User: The target is a kinase domain protein from Tetrahymena thermophila, possibly just one domain of it: MLILSALQKCQKITNLTLHLSQSNVNLDLAKIIASALEKCQNITNLTLDLRQNNLSQGEQKVIYDQLKNTLKKAKEITVKI
The starting binder is an antibody Fv: VH: QVQLVQSGAEVKKPGSSVKVSCKASGGTISRYAISWVRQAPGQGLEWMGWILPIIGLTNYAQKFQGRVIITADESSNTAYMELNSLKSEDTAVYYCAKDLNYPTDGELKFRPLGLDIWGQGTMVTVSS VL: DIVLTQTPLSLPVSLGDQASISCRSSQSLVYSDGDNMLHWYLQKPGQSPKLLIYKASNRFSGVPDRFSGSGSGTDFTLKISRVEAEDLGVYFCSQSLGFDNETFGAGTKLELK

Modelled complex:
Amino acid sequence: MLILSALQKCQKITNLTLHLSQSNVNLDLAKIIASALEKCQNITNLTLDLRQNNLSQGEQKVIYDQLKNTLKKAKEITVKI
Amino acid sequence: QVQLVQSGAEVKKPGSSVKVSCKASGGTISRYAISWVRQAPGQGLEWMGWILPIIGLTNYAQKFQGRVIITADESSNTAYMELNSLKSEDTAVYYCAKDLNYPTDGELKFRPLGLDIWGQGTMVTVSS
Amino acid sequence: DIVLTQTPLSLPVSLGDQASISCRSSQSLVYSDGDNMLHWYLQKPGQSPKLLIYKASNRFSGVPDRFSGSGSGTDFTLKISRVEAEDLGVYFCSQSLGFDNETFGAGTKLELK
């Protein structure tokens, strides 16, 4: 019952923006965030603002690819570095 | 109009654990970011971490990493903070507080913006 | 860690005085969108903190207009144009720029002379 209620509430979100600039987000933490979004399968627009976390372009691609694989309905995924 | 009501004062021995509850009314806990902040007697405020229950994301201050567990239970509309391996230095008033962020229909923009609603505080005393 | 230094630590006043409290950050609190992630709280004796000002200059709902916040980057000021008895207590600045490291200043006690 609790699991279904949590999924349903997350399922109503279509536009998600997480402002995590200057937040000490390394690649490992970014992957954890991406995995948590697996429950939110109705997201069509995602912005993950990771500017000023010392992430490389290669790391940005890893995060982007994970988000794209996780969010089947996403039309736009933006990972800012 | 959201209110946060915390569990009552506790007296604990060193090495034990405490779990403080924070029940929301007038709103749904899973829609908010909930922070935990403590204040030792006569001291300032110390941030411990926050939870964003709607996506199941938690974040802990480095000082408390490994000792603190922050959770939320939607069915009881309650957030919890558990602090393990208690020491006398953990004697403090523990507050839960809601962040200003508020989701709209179909949209969540999250950034810690300040704590607008605070619980009444829970005194935790750690003594031999 | 982002260190917030408040001055003064104790501010004795008479009712009706103007009061000014400084908060200085060890690094810029400007978020990537230009917002200053610095907030002000008042804790009255025996009470929980209450939000006064968020993002440096935005007065929270229900806060009297005698409270104002200003500053940017590393230097911030809270002003009270005419101190009332209900304004006595400890004022804290805080920053939420650090996702995993929100911090508070040590506090400024506003008290009667």
How does it sit?

Expert: All structures and binding changes here come from a prediction model's assessment of each interface, not from measurement. Numbering is sequential along each chain; H: marks the heavy chain, L: the light, and target residues have no prefix.

CDR-H3 runs alongside the target's N15–H19 strand, pairing backbones through H:G106, H:L108 and H:F110. CDR-H2 lays hydrophobic side chains against C10, I13, L18, I33 and L37, while H:S30 and H:E74 engage K9. The light chain covers H19 through N24 and reaches D49 and R51.

User: Assess whether H:E107Q with H:F110T damages binding.

Expert: It does; predicted binding suffers. In CDR-H3, H:E107 rests on N15, and H:F110 covers L18 while its backbone bonds to T17 and H19. The variant cannot be placed confidently. Small, polar threonine may cover L18 poorly, but the two mutations can't be separated.

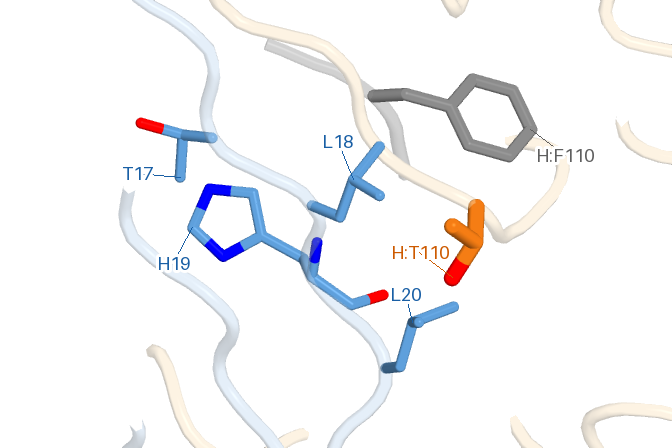
H:F110T laid onto the earlier pose near T17–L20, with the old side chain gray, the new one orange and target residues blue. Throughout, dashed lines are the polar contacts of just the one model drawn; only those that persist from model to model count as bonds in the text.

User: Does H:F110L alone compromise binding relative to the running best?

Expert: Yes, it is predicted to, and the pose becomes uncertain. Leucine is still hydrophobic, which suggests that the patch around L18 needs the ring's size or flat shape.

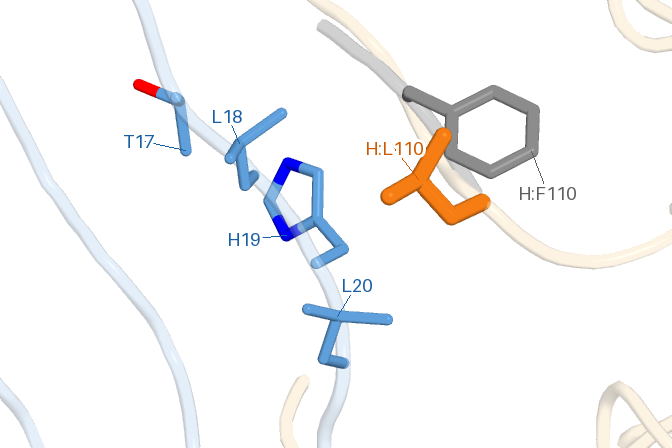
H:F110L beside target T17–L20.

User: Would the binder bind better or worse after H:S30D and H:I54R?

Expert: Worse, the model suggests, with no reliable pose. H:S30 in CDR-H1 hydrogen-bonds to K9, and H:I54 in CDR-H2 sits against C10 and I13. Aspartate could suit a lysine, so arginine's charge on a nonpolar patch is the likelier culprit, though neither is isolated.

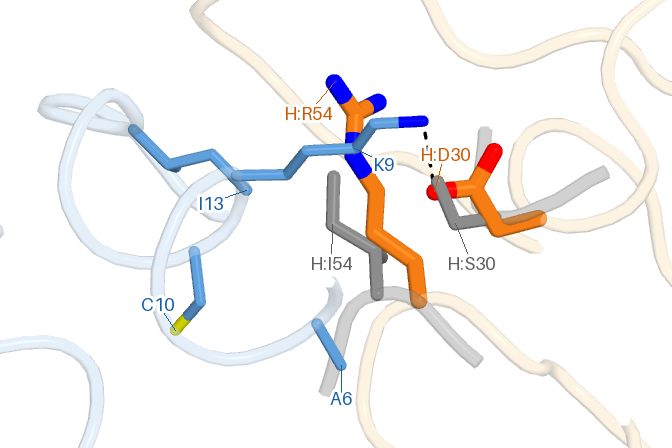
H:I54R and H:S30D near target K9, C10 and I13.

User: What's the likely effect of L:S32L with L:D100T?

Expert: Likely no real change. In CDR-L1, leucine trades the serine's hydrogen bond to R51 for packing against it. In CDR-L3, L:D100 bonds to N24, whereas threonine leans on S23 and bonds to its backbone. H:I55 also loses touch with L18. The exchanges seem to balance, and the starting design remains the running best.

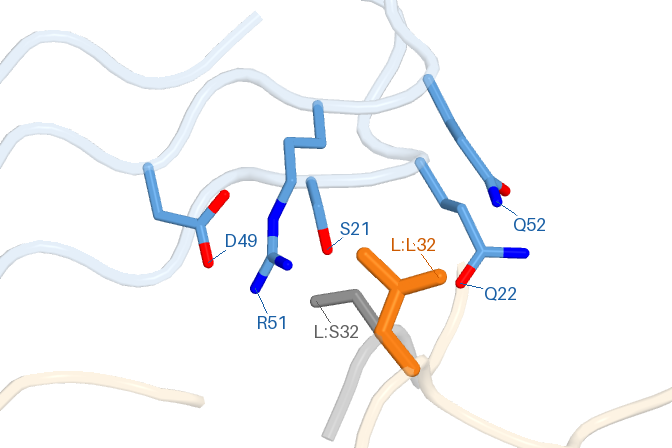
L:S32L near target D49, R51 and Q52.

User: Is the H:S30Q, H:L108T variant predicted to strengthen or weaken binding?

Expert: Predicted to weaken it greatly, leaving no dependable pose. H:L108 packs against I13 and L16 in the middle of the paired strand, and threonine offers less nonpolar surface. The K9 hydrogen bond of H:S30 may suffer too.

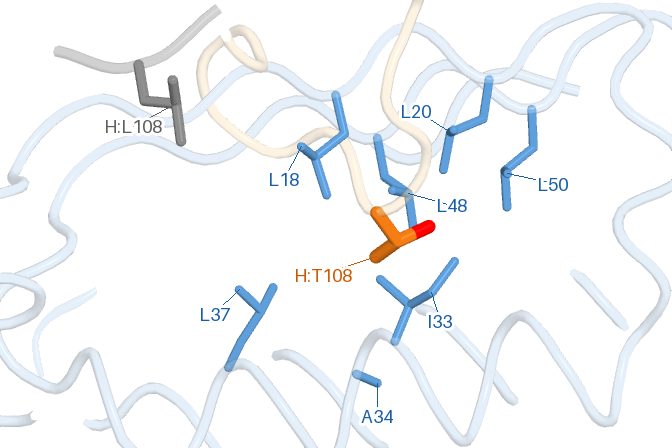
H:L108T laid onto the earlier pose, with target L18, L20, I33 and L37.

User: Assess whether L:L97T with L:G98S damages binding.

Expert: It doesn't; predicted binding is stable. These CDR-L3 residues face Q22. Threonine only grazes it where leucine packs, and serine, like the glycine, makes little contact. L:F99 gains a backbone hydrogen bond to S23, while H:L57 leaves I33. Neither mutation is carried forward.

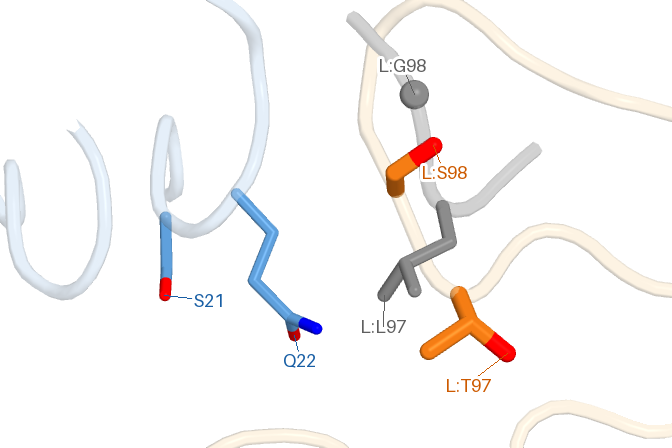
L:L97T and L:G98S beside target S21 and Q22.

User: Does L:L97E compromise binding relative to the running best?

Expert: Yes, in the prediction, and the pose is no longer clear. Since threonine is tolerated in the previous variant, the trouble may be glutamate's charge more than the lost packing on Q22.

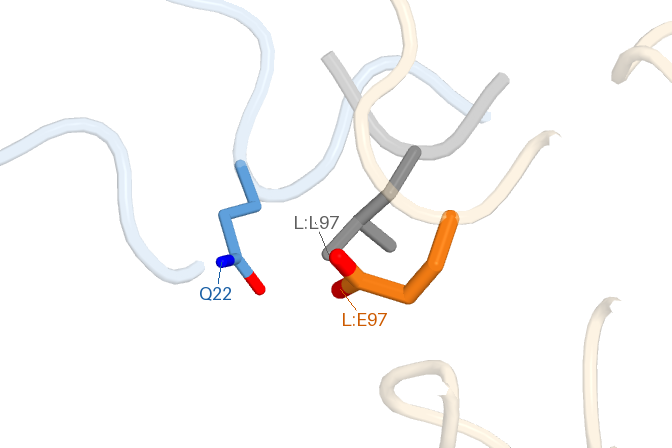
L:L97E beside target Q22.

User: Would binding be better or worse after L:Y31R?

Expert: Worse, according to the model, which cannot settle on a pose. This CDR-L1 tyrosine lies against H19 and S21 and hydrogen-bonds to H19 and D49. Arginine could in principle pair with D49, but probably cannot replace the ring's fit.

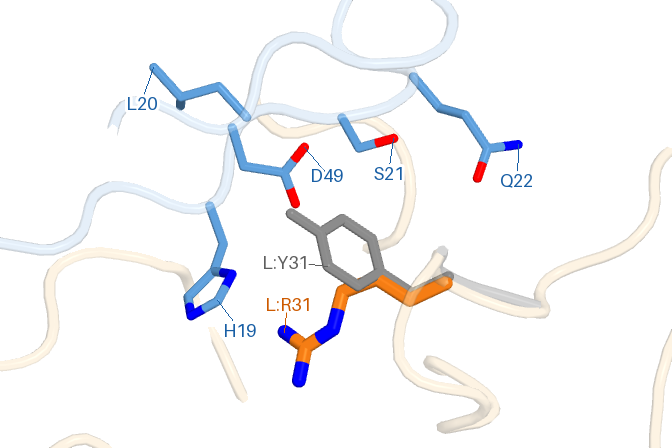
L:Y31R laid onto the earlier pose near target H19, S21 and D49.

User: What's the likely effect of H:G106W with H:E107P?

Expert: Likely a large loss in binding, with the pose undetermined. H:G106 bonds through its backbone to T14 and N15, where the strand pairing begins. Tryptophan may crowd that spot, or proline, rigid and lacking a backbone NH, may distort it.

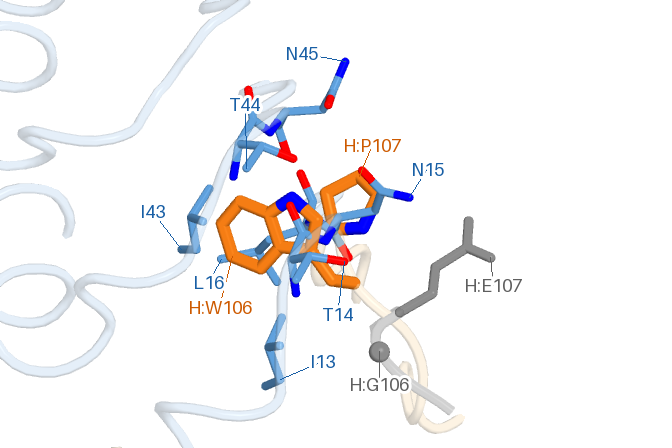
H:G106W and H:E107P laid onto the earlier pose near target I13–L16.

User: Is H:G106V with L:F99A predicted to strengthen or weaken binding?

Expert: Predicted to strengthen it greatly, making this the running best. Valine keeps the glycine's backbone bonds to T14 and N15. In CDR-L3, alanine gives up the phenylalanine's packing on L20 and S23 but makes a backbone hydrogen bond to S23. L:S32 now packs on R51, while H:L108 loses I13 and L:Y31 its bond to H19.

Valine may favor an extended backbone, and alanine may relieve crowding, but the contacts don't explain so large a gain or show which mutation earns it.

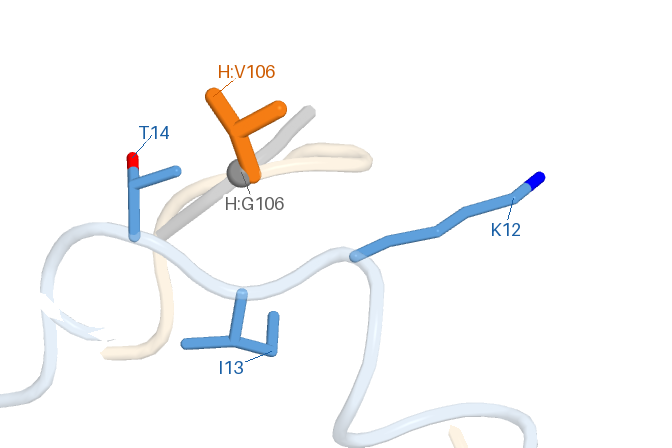
H:G106V beside target K12, I13 and T14.

User: Assess whether adding L:Y31R and L:D33L damages binding.

Expert: It does; predicted binding suffers badly, and no convincing pose emerges. The tyrosine now packs on S21 and bonds to its backbone, while L:D33 just brushes R51. Arginine is already unfavorable alone, and removing an acid near R51 may add to the cost.

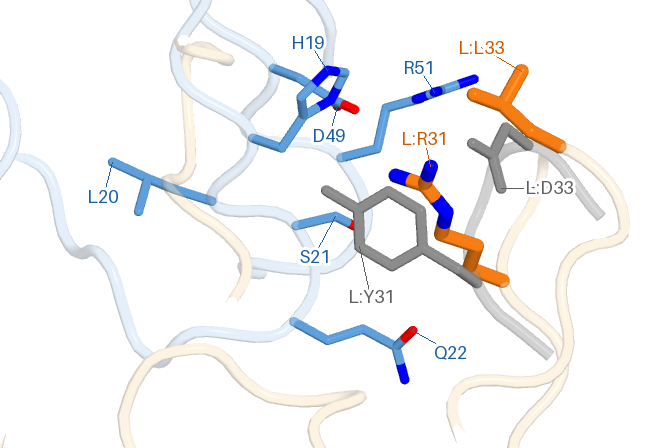
L:Y31R and L:D33L laid onto the earlier pose near target S21, D49 and R51.

User: Does H:E107S with H:P112R compromise binding relative to the running best?

Expert: No, it's a predicted improvement, and both are carried forward. Serine only skims N15, where glutamate packs. Proline makes marginal contact with H19, and arginine has no consistent partner. The contacts don't account for the gain; CDR-H3 may simply adopt its bound shape more easily.

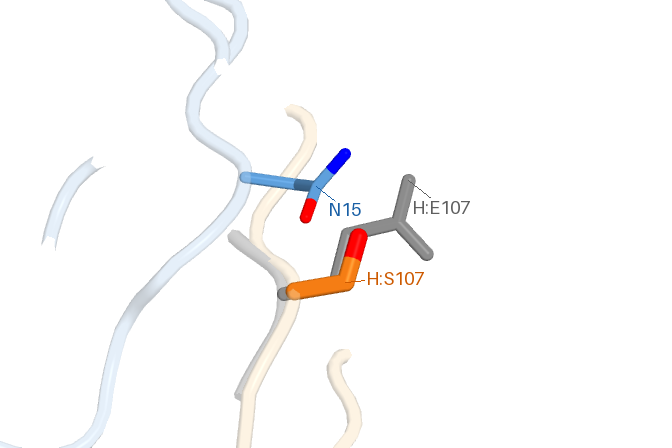
H:E107S beside target N15.

User: Would binding be better or worse after H:G56I and H:S107N?

Expert: Worse, by the model's estimate. In the running best, H:G56 of CDR-H2 makes backbone hydrogen bonds with S5. Isoleucine loses them and packs on I3 and A6 instead, while asparagine restores packing on N15. The added packing seemingly fails to repay the lost bonds, though either mutation could contribute.

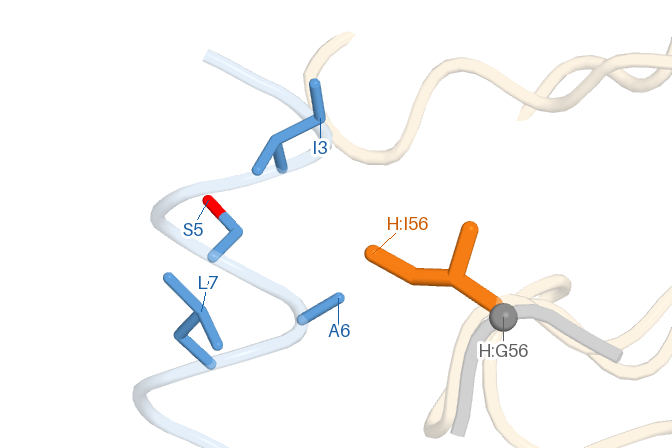
H:G56I near target I3, S5 and A6.

User: What's the likely effect of H:L108G?

Expert: Likely a large loss, with no trustworthy pose. Glycine removes the side chain against L16 and may loosen the backbone that pairs with N15 and T17. Together with the threonine variant, this suggests a need for hydrophobic bulk.

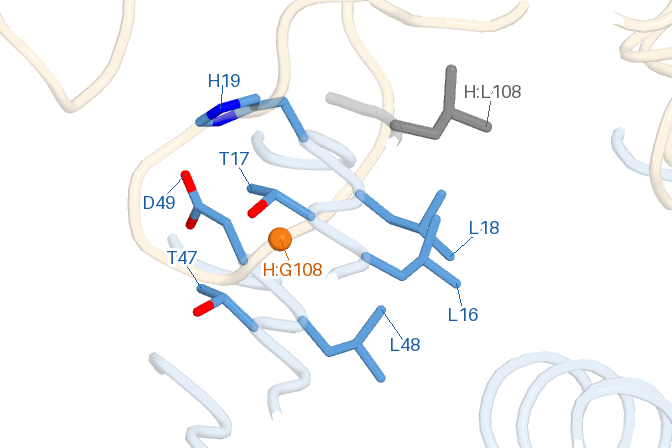
H:L108G laid onto the earlier pose near target L16–H19.

User: Is H:T28E predicted to strengthen or weaken binding?

Expert: Neither; predicted binding stays about the same, and it isn't kept. The CDR-H1 threonine has no lasting target contact. Glutamate reaches K9 but packs without forming a salt bridge, which apparently adds little.

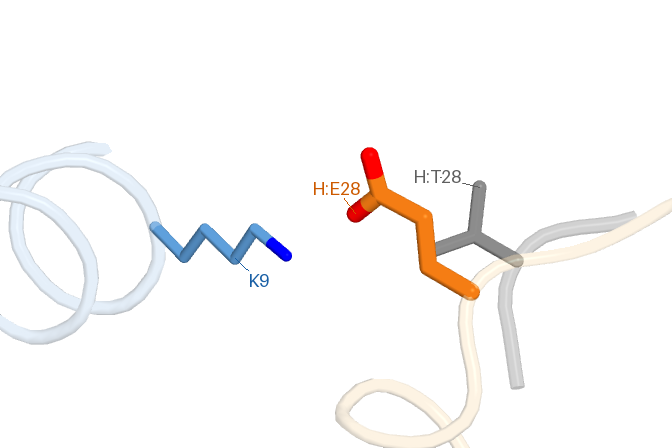
H:T28E beside target K9.

User: Assess whether H:I54S with H:F110I damages binding.

Expert: It does; predicted binding falls sharply, and the placement is uncertain. Serine would offer C10 and I13 little nonpolar surface, and isoleucine removes the ring that now covers both L18 and L20. Either could be responsible.

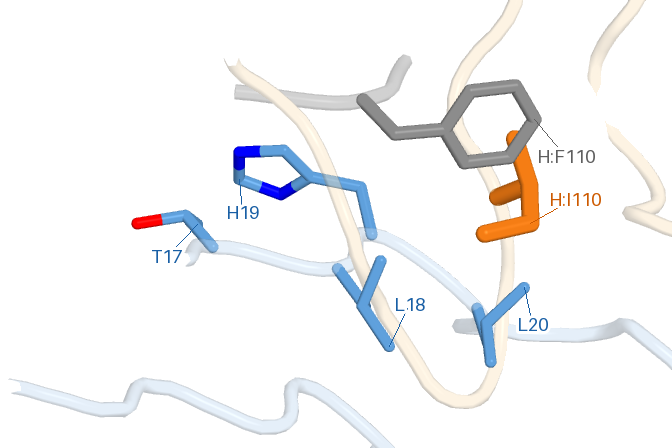
H:F110I laid onto the earlier pose near target T17–L20.

User: Does L:Y31L compromise binding relative to the running best?

Expert: Yes, severely in the prediction, with no well-defined pose. Tyrosine packs on S21 and hydrogen-bonds to its backbone and to D49. Leucine's side chain cannot hydrogen-bond, and arginine, which can, also fares poorly, so ring and hydroxyl probably work together.

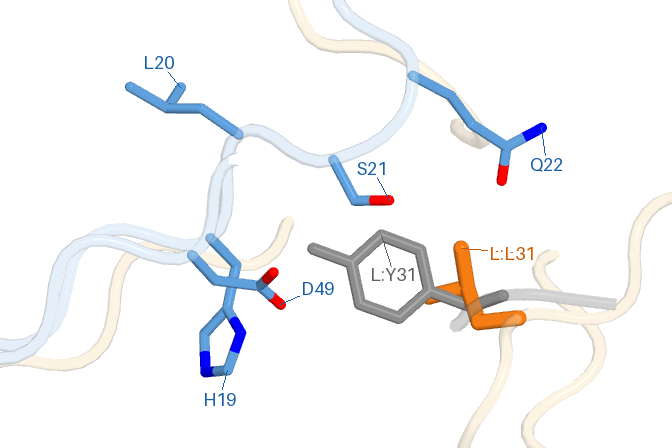
L:Y31L laid onto the earlier pose near target H19, S21 and D49.

User: Would binding be better or worse after H:K109V?

Expert: Better, the model predicts, so it is kept. Lysine and valine both pack on T17, so the contacts alone don't explain it. Valine's β-branched shape favors strands and may steady the pairing made by its neighbors.

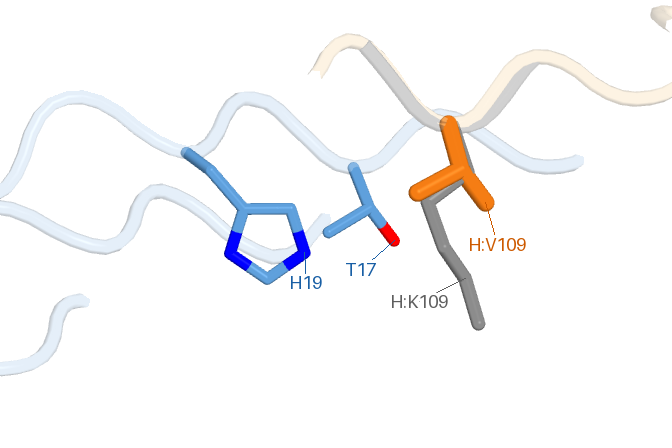
H:K109V beside target T17 and H19.

User: Which design is best overall?

Expert: The one carrying H:G106V, H:E107S, H:K109V, H:P112R and L:F99A: VH: QVQLVQSGAEVKKPGSSVKVSCKASGGTISRYAISWVRQAPGQGLEWMGWILPIIGLTNYAQKFQGRVIITADESSNTAYMELNSLKSEDTAVYYCAKDLNYPTDVSLVFRRLGLDIWGQGTMVTVSS VL: DIVLTQTPLSLPVSLGDQASISCRSSQSLVYSDGDNMLHWYLQKPGQSPKLLIYKASNRFSGVPDRFSGSGSGTDFTLKISRVEAEDLGVYFCSQSLGADNETFGAGTKLELK

It is predicted to bind far better than the start, with a confidently modelled interface. The CDR-H3 pairing persists, and CDR-H2 with neighboring H:Y60 now grips the target's N-terminus at M1, L2, I3 and S5.

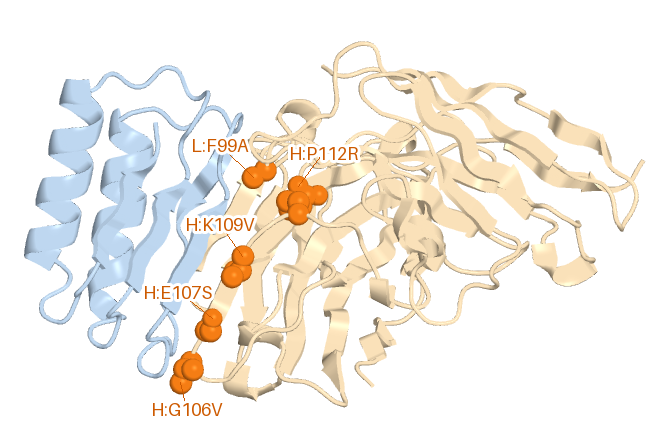
The final complex, target pale blue and binder pale orange, with side chains that differ from the start as orange spheres.

User: So what does this target want from a binder?

Expert: The predictions favor a CDR-H3 backbone paired along T14–H19, with hydrophobic leucine at H:108 against L16, an aromatic ring at H:110 over L18 and L20, and compact valine at H:109 against T17. They favor tyrosine at L:31 for S21 and D49. Paired mutations, less conclusively, support nonpolar H:I54 against C10 and I13, glycine at H:56 beside S5, valine at H:106 with alanine at L:99, and serine at H:107 with arginine at H:112.

They disfavor shrinking H:L108, replacing the rings of H:F110 or L:Y31, putting glutamate at L:97, and combining tryptophan and proline where the pairing begins. H:28, L:32, L:98 and L:100 appear more forgiving, though the mutations tried there bring no predicted gain.